Interviewer: The target is bacterial acylphosphatase: MKTVRILLSGIVQGVGFRYFAYRKAKKMGVTGYVRNLADGRVEVVAEAEDSVLNDFINEIENGPPFAYVSKVELEELSPVHFDSFEIRY

The starting minibinder is: MEVELLAIKRIKNGKAFVLFKYGEGYYSRKIDASEPITEETLREYAEDAKKFGFEISEEQRRRRAKILLQ

A model of the two together, with the target as the first chain:
Amino acid sequence: MKTVRILLSGIVQGVGFRYFAYRKAKKMGVTGYVRNLADGRVEVVAEAEDSVLNDFINEIENGPPFAYVSKVELEELSPVHFDSFEIRY
Amino acid sequence: MEVELLAIKRIKNGKAFVLFKYGEGYYSRKIDASEPITEETLREYAEDAKKFGFEISEEQRRRRAKILLQ
């Protein structure tokens, strides 16, 4: 089980990205959260087993139809043990 | 209504991200670029974008164009 922070740059806010991440996380059994950052990026913190987490990262990099992800930054974090996946405002 | 392609960025898997005008509105989204992009296809995409609330302002058009040029 690993926890990663995913920072997404591009056309990523105002395009349904947070709902997209939430739906994917619920479908795949990923816990954590997604939020918009003040600088225009989207932050996703995701916790899952390694194979599930890798698949989830790939889905997030693709994004919803209205998003254009120009850059992805990944950082491994210490395990947090989230109970659910949440949209943070 | 007329369609005007304003910017295009090719991305993976034969897709492209397009910024375009339809009528008085601006729109952007990923499209399948492995086949010719038709005016009818872009019109349909604009109608979908309206349905989901993703029609964009002139300010967003300028900001998104800058992002696509990087």
């Amino acid at each position: 089980m690993k926890t990663v922070r995913i920072l997404l740059s591009g056309i990523v806010q105002g395009v349904g990205f947070r709902y997209f991440a939430y739906r994917k996380a619920k479908k795949m059994g990923v816990t954590g959260y997604v939020r918009n950052l003040a600088d225009g990026r989207v932050e996703v913190v995701a916790e899952a087993e390694d194979s599930v987490l890798n698949d989830f990262i790939n889905e997030i990099e693709n994004g919803p139809p209205f998003a254009y992800v120009s850059k992805v930054e990944l950082e491994e974090l210490s395990p947090v043990h989230f109970d659910s996946f949440e949209i943070r405002y | 209504m007329e369609v005007e392609l304003l910017a295009i960025k090719r991305i993976k898997n034969g897709k492209a991200f397009v910024l375009f005008k339809y009528g008085e509105g601006y729109y952007s989204r990923k499209i399948d670029a492995s086949e010719p992009i038709t005016e009818e296809t872009l019109r349909e995409y604009a109608e979908d974008a309206k349905k989901f609330g993703f029609e964009i302002s002139e300010e967003q058009r300028r900001r998104r164009a800058k992002i696509l040029l990087q």

Designer: Every structure and binding effect here is inferred by computation rather than observed.

Interviewer: The first round is Ser28Gly/Phe54Met. Binder Ser28 grazes target Phe66, and loop residue Phe54 rests on target Gly14, Val15, Gly16 and Phe66. Does this damage binding?

Designer: It doesn't; predicted binding improves, making this the working design. Gly28 still grazes Phe66, and Met54 keeps only Val15 and Phe66. Flexible methionine may fit better, though neither edit is isolated.

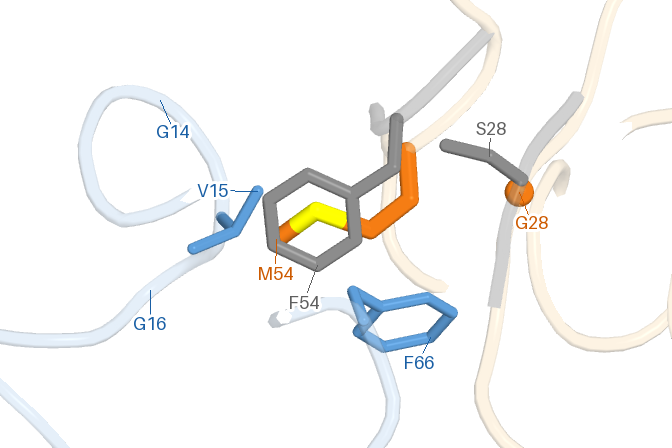
Phe54Met and Ser28Gly near target Gly14, Val15, Gly16 and Phe66, with old side chains gray, new ones orange and target residues blue. Only one of the repeated predictions is pictured each time, with dashes for its possible hydrogen bonds; the text goes by what most predictions agree on, which may be fewer bonds.

Interviewer: In Lys9Glu/Ala49Ile, the first-strand lysine lies against target Tyr68, and the first-helix alanine brushes target Phe66. What happens to binding?

Designer: It likely drops sharply, and no reliable pose emerges. Glutamate may suit the tyrosine ring less than long, positive lysine does, or isoleucine may crowd Phe66.

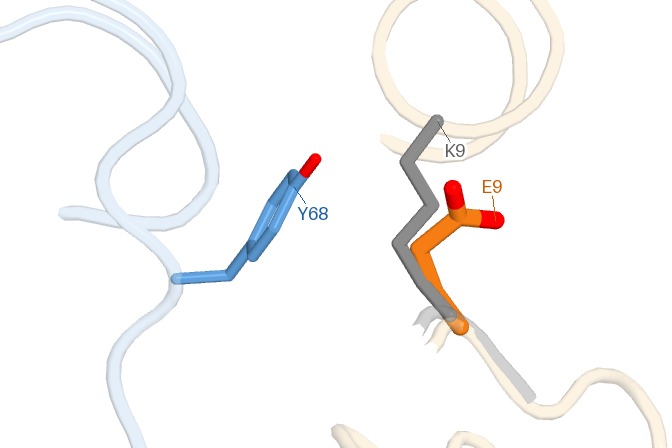
Lys9Glu beside target Tyr68.

Interviewer: Take Lys9Trp/Phe17Met/Lys30Phe. Lys9 meets target Tyr68, while second-strand Phe17 covers target Ile11, Phe66, Ala67 and Tyr68. Third-strand Lys30 hydrogen-bonds to the target backbone from Asn62 through Pro65. Will this bind worse?

Designer: Yes, far worse by prediction, with no dependable pose. Losing both a central ring and lysine's hydrogen-bonding tip could explain it.

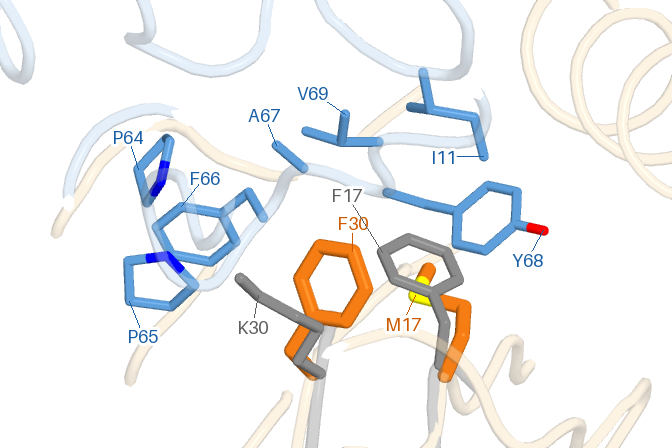
Lys30Phe and Phe17Met, overlaid on the earlier pose, near target Ile11 and Pro64 through Val69.

Interviewer: Phe17Ile/Gly28Trp/Ala49Phe replaces that central ring and two small binder residues skimming target Phe66. Does binding suffer?

Designer: It does, severely, in the model, and placement is uncertain. Two added aromatics may overfill the space around Phe66, while isoleucine lacks the ring's broad face.

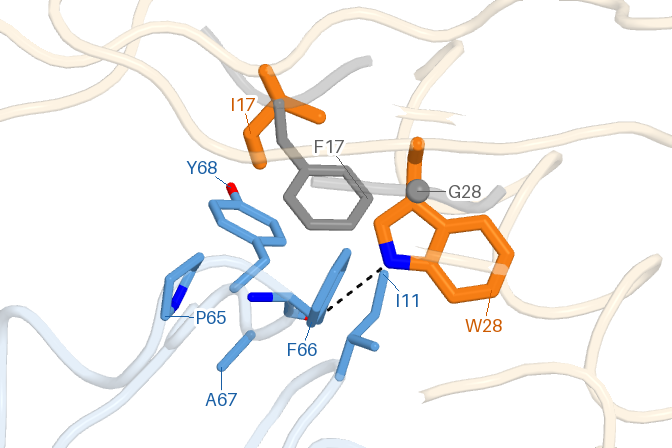
Phe17Ile and Gly28Trp near target Ile11 and Pro65 through Tyr68.

Interviewer: What happens with Ile11Val/Phe17Arg/Leu68Phe? All three original binder residues touch target Tyr68, and Phe17 and second-helix Leu68 also reach target Ile11.

Designer: Binding likely falls steeply, leaving no trustworthy pose. Arginine's charge in a hydrophobic patch is a plausible cause, though the other edits may contribute.

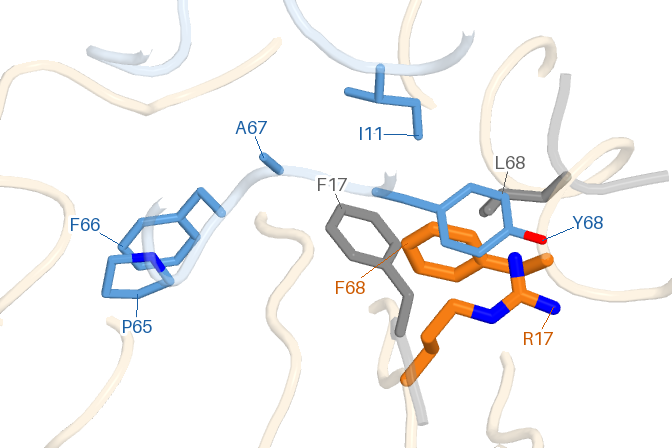
Phe17Arg and Leu68Phe near target Ile11 and Pro65 through Tyr68.

Interviewer: In Gly28Met/Met54Pro/Ile67Glu, the glycine skims target Phe66, the methionine meets target Val15 and Phe66, and the second-helix isoleucine covers target Gly10, Ile11 and Tyr68. Is binding worse?

Designer: Yes, it is predicted to be much worse, without a clear pose. Glutamate may bury a charge, and proline may distort the binder's loop.

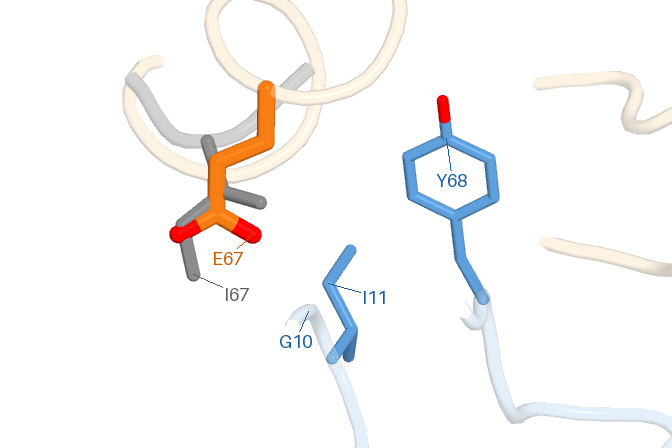
Ile67Glu beside target Gly10, Ile11 and Tyr68.

Interviewer: Asp32Pro/Pro36Glu/Arg61Met changes the third strand, a loop and the second helix, at positions lacking steady target contact. Does it harm binding?

Designer: It doesn't; computed binding improves, and all three edits join the working design. They still make no lasting contact. Elsewhere, binder Lys9 trades packing for a hydrogen bond with target Tyr68, Lys12 gains a salt bridge to target Glu61, and Asn13 hydrogen-bonds to target Asn62. Binder Leu68 loses target Ile11. The benefit seems indirect, perhaps a shift in how the binder sits.

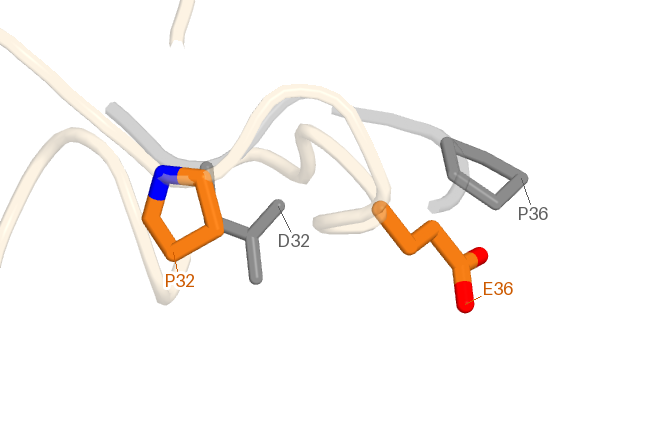
Asp32Pro and Pro36Glu, with no target residue close enough to draw.

Interviewer: In Ala7Leu/Thr41Ser/Phe52Val, only first-helix Phe52 has a steady partner, target Phe66. What happens to binding?

Designer: It likely goes up, and these edits carry forward too. Val52 still meets Phe66, Leu7 and Ser41 have no steady partner, and binder Leu68 regains target Ile11. A ring seems unnecessary at position 52, but no single edit can take the credit.

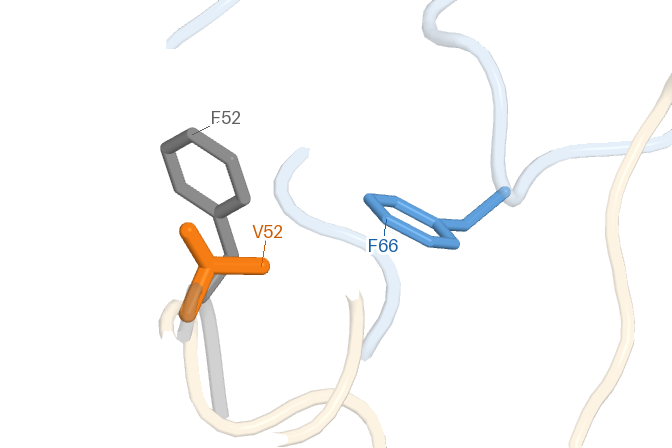
Phe52Val beside target Phe66.

Interviewer: Lys12Gln/Phe17Lys/Leu68Ala changes the lysine paired with target Glu61 and two residues covering target Ile11 and Tyr68. Will it bind worse?

Designer: Yes, the predicted loss is large, and the pose is unresolved. Glutamine cannot form the salt bridge, and the other edits probably weaken hydrophobic packing.

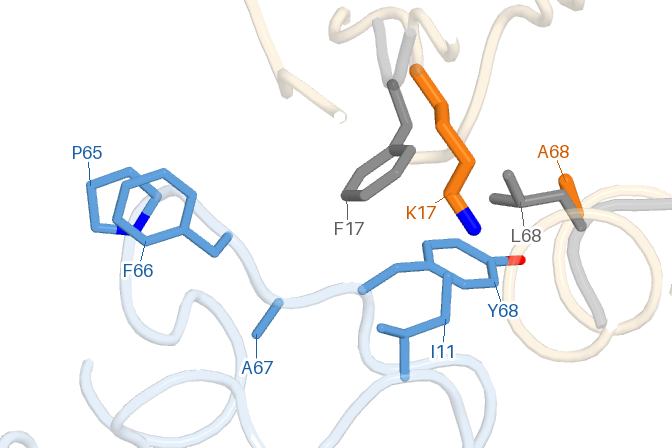
Phe17Lys and Leu68Ala, overlaid on the earlier pose, near target Ile11 and Pro65 through Tyr68.

Interviewer: Consider Gly28Arg/Arg29Met/Ala49Leu. Gly28 brushes target Phe66, Ala49 now sits against it, and third-strand Arg29 lies across it and target Pro65. Does this hurt binding?

Designer: It does; modelled binding suffers greatly, with no convincing pose. Enlarging binder positions 28 and 49 may again leave Phe66 too little room.

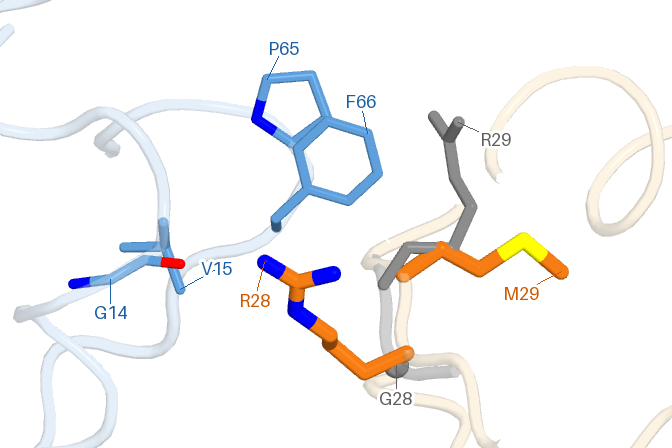
Arg29Met and Gly28Arg, overlaid on the earlier pose, near target Gly14, Val15, Pro65 and Phe66.

Interviewer: What happens with Lys12Arg/Gly28Leu/Arg29Tyr, which alters the partner of target Glu61 and both third-strand residues beside target Phe66?

Designer: Binding likely plunges, and the binder cannot be placed reliably. Arginine preserves the charge at position 12, so crowding near Phe66 seems the likelier cause.

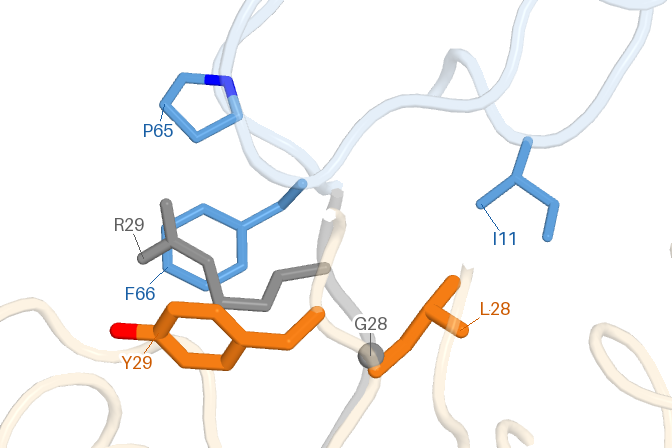
Arg29Tyr and Gly28Leu near target Ile11, Pro65 and Phe66.

Interviewer: Phe17Tyr/Arg29Gly adds a hydroxyl to the central ring and removes the side chain covering target Pro65 and Phe66. Is this one worse?

Designer: Yes, binding is expected to be far weaker. Tyr17 keeps target Ile11 and Tyr68 but exchanges packing against target Phe66 and Ala67 for a hydrogen bond to Phe66's backbone. Gly29 hardly reaches Pro65 or Phe66, although binder Tyr45 now meets Phe66. The new contacts apparently cannot replace the lost packing.

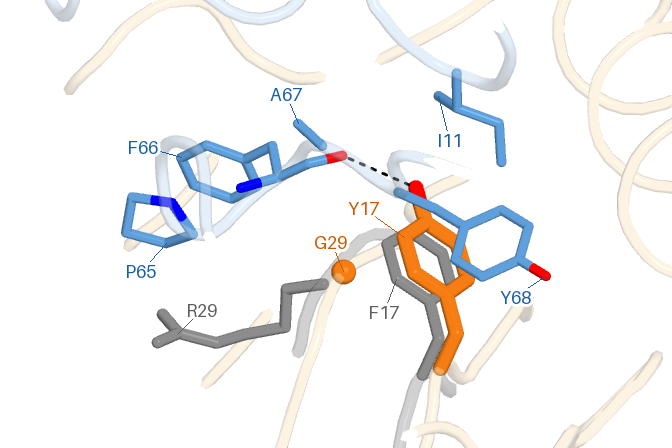
Phe17Tyr and Arg29Gly near target Ile11 and Pro65 through Tyr68.

Interviewer: In Lys30Met/Met54Gln, the lysine bonds to the backbone of target Asn62, Pro64 and Pro65, and the methionine touches target Val15 and Phe66. Does this impair binding?

Designer: It does, heavily, in the prediction. Gln54 keeps both partners. Met30 retains the backbone-to-backbone bond with Pro65 and touches target Tyr68, but loses the other bonds. Binder Lys9 and Asn13 lose their hydrogen bonds too, suggesting that lysine's amine helps anchor this polar edge.

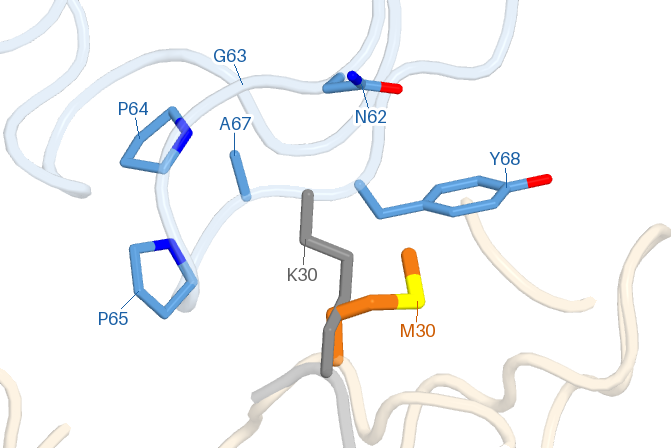
Lys30Met near target Asn62 through Pro65, Ala67 and Tyr68.

Interviewer: For Asp48Asn/Val52His/Ile67Ala, first-helix Asp48 has no steady partner, Val52 meets target Phe66, and Ile67 covers target Gly10, Ile11 and Tyr68. Where does binding go?

Designer: Likely far down. Asn48 brushes Phe66 and His52 still rests against it, but Ala67 only skims Ile11 and Tyr68. Lost hydrophobic coverage is a reasonable explanation, with histidine's polarity possibly adding to it.

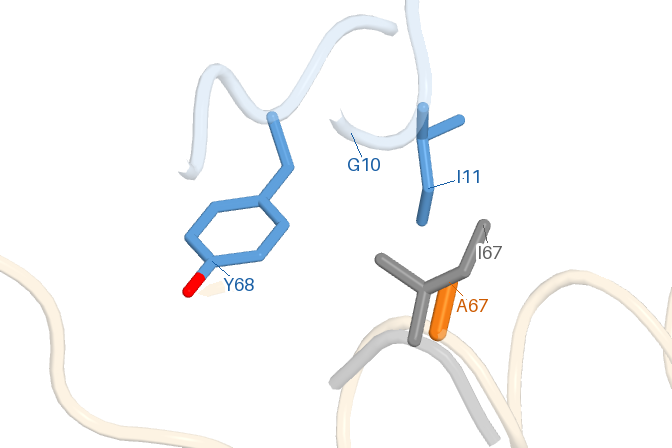
Ile67Ala beside target Gly10, Ile11 and Tyr68.

Interviewer: Asn13Thr/Lys30Ser changes the loop residue bonded to target Asn62 and the lysine gripping the target backbone. Will it bind worse?

Designer: Yes, much worse, as modelled. Thr13 has no steady contact, and Ser30 bonds only to target Pro65. Binder Lys9 reverts to packing against target Tyr68, and Arg29 loses target Phe66. Both replacements may be too short to reach the former partners.

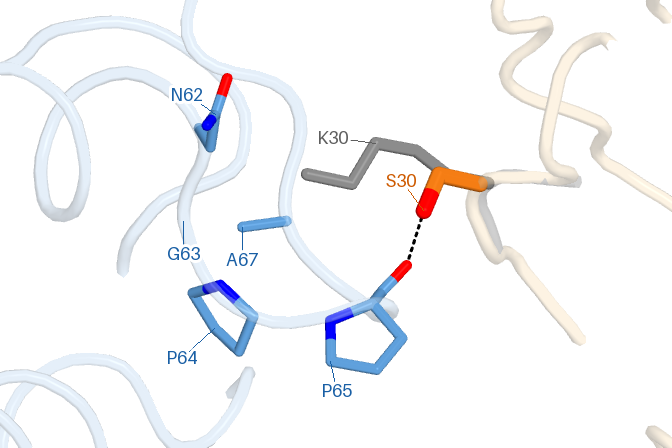
Lys30Ser near target Asn62 through Pro65 and Ala67.

Interviewer: Asn13Gln/Phe17Met changes that same partner of target Asn62 and the ring spanning target Ile11 and Phe66 through Tyr68. Does it damage binding?

Designer: It does; predicted binding suffers badly. Gln13 keeps its hydrogen bond, but Met17 merely grazes Ile11, Phe66 and Ala67. Binder Lys30 gains target Ala67, while Lys9 loses its bond to target Tyr68 and Arg29 loses target Phe66. The missing ring is the likeliest cause.

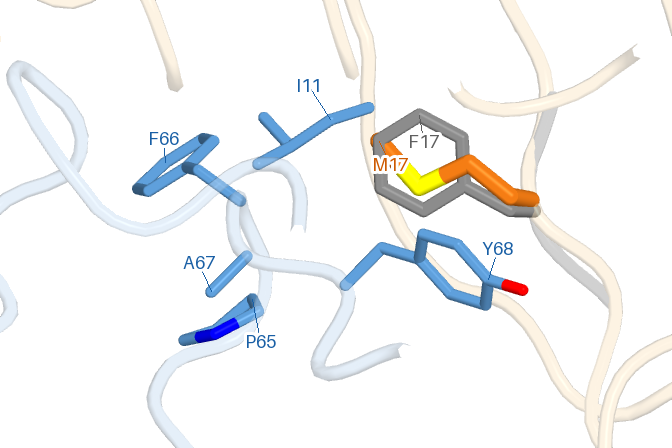
Phe17Met near target Ile11 and Pro65 through Tyr68.

Interviewer: Which design is best overall?

Designer: The working design from round eight, carrying Ser28Gly/Phe54Met, Asp32Pro/Pro36Glu/Arg61Met and Ala7Leu/Thr41Ser/Phe52Val. It is predicted to bind far better than the start, with a confidently modelled interface.

Its sequence is: MEVELLLIKRIKNGKAFVLFKYGEGYYGRKIPASEEITEESLREYAEDAKKVGMEISEEQMRRRAKILLQ

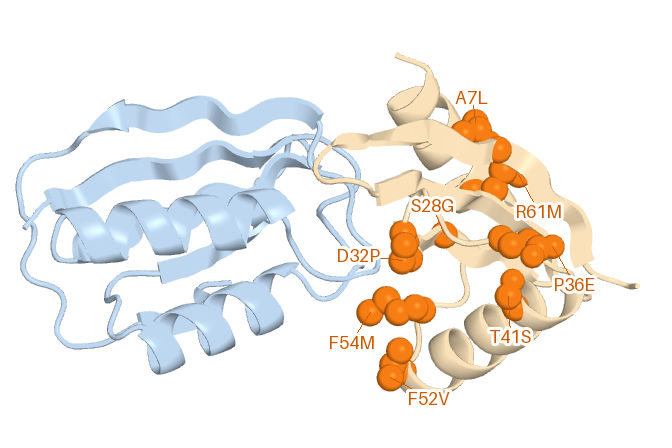
The final complex, with the target pale blue, the binder pale orange and side chains that differ from the start as orange spheres.

Interviewer: What does this target want from a binder?

Designer: The predictions favor hydrophobic cover for the target's loops. Binder Phe17 sits centrally, with binder Ile11, Arg64, Ile67 and Leu68 around the patch formed by target Ile11 and Tyr68. Target Phe66 is best accommodated by long Arg29, nonpolar Val52 and Met54, and small Gly28 and Ala49.

At the polar edge, they favor Lys9 bonding to target Tyr68, positive Lys12 against target Glu61, an amide at position 13 for target Asn62, and long Lys30 reaching the target backbone.

They argue against replacing Phe17, adding bulk at 28 or 49, shortening 29, removing the amine at 30, or making 67 small or charged. Because the edits come in groups, each of these preferences remains an inference.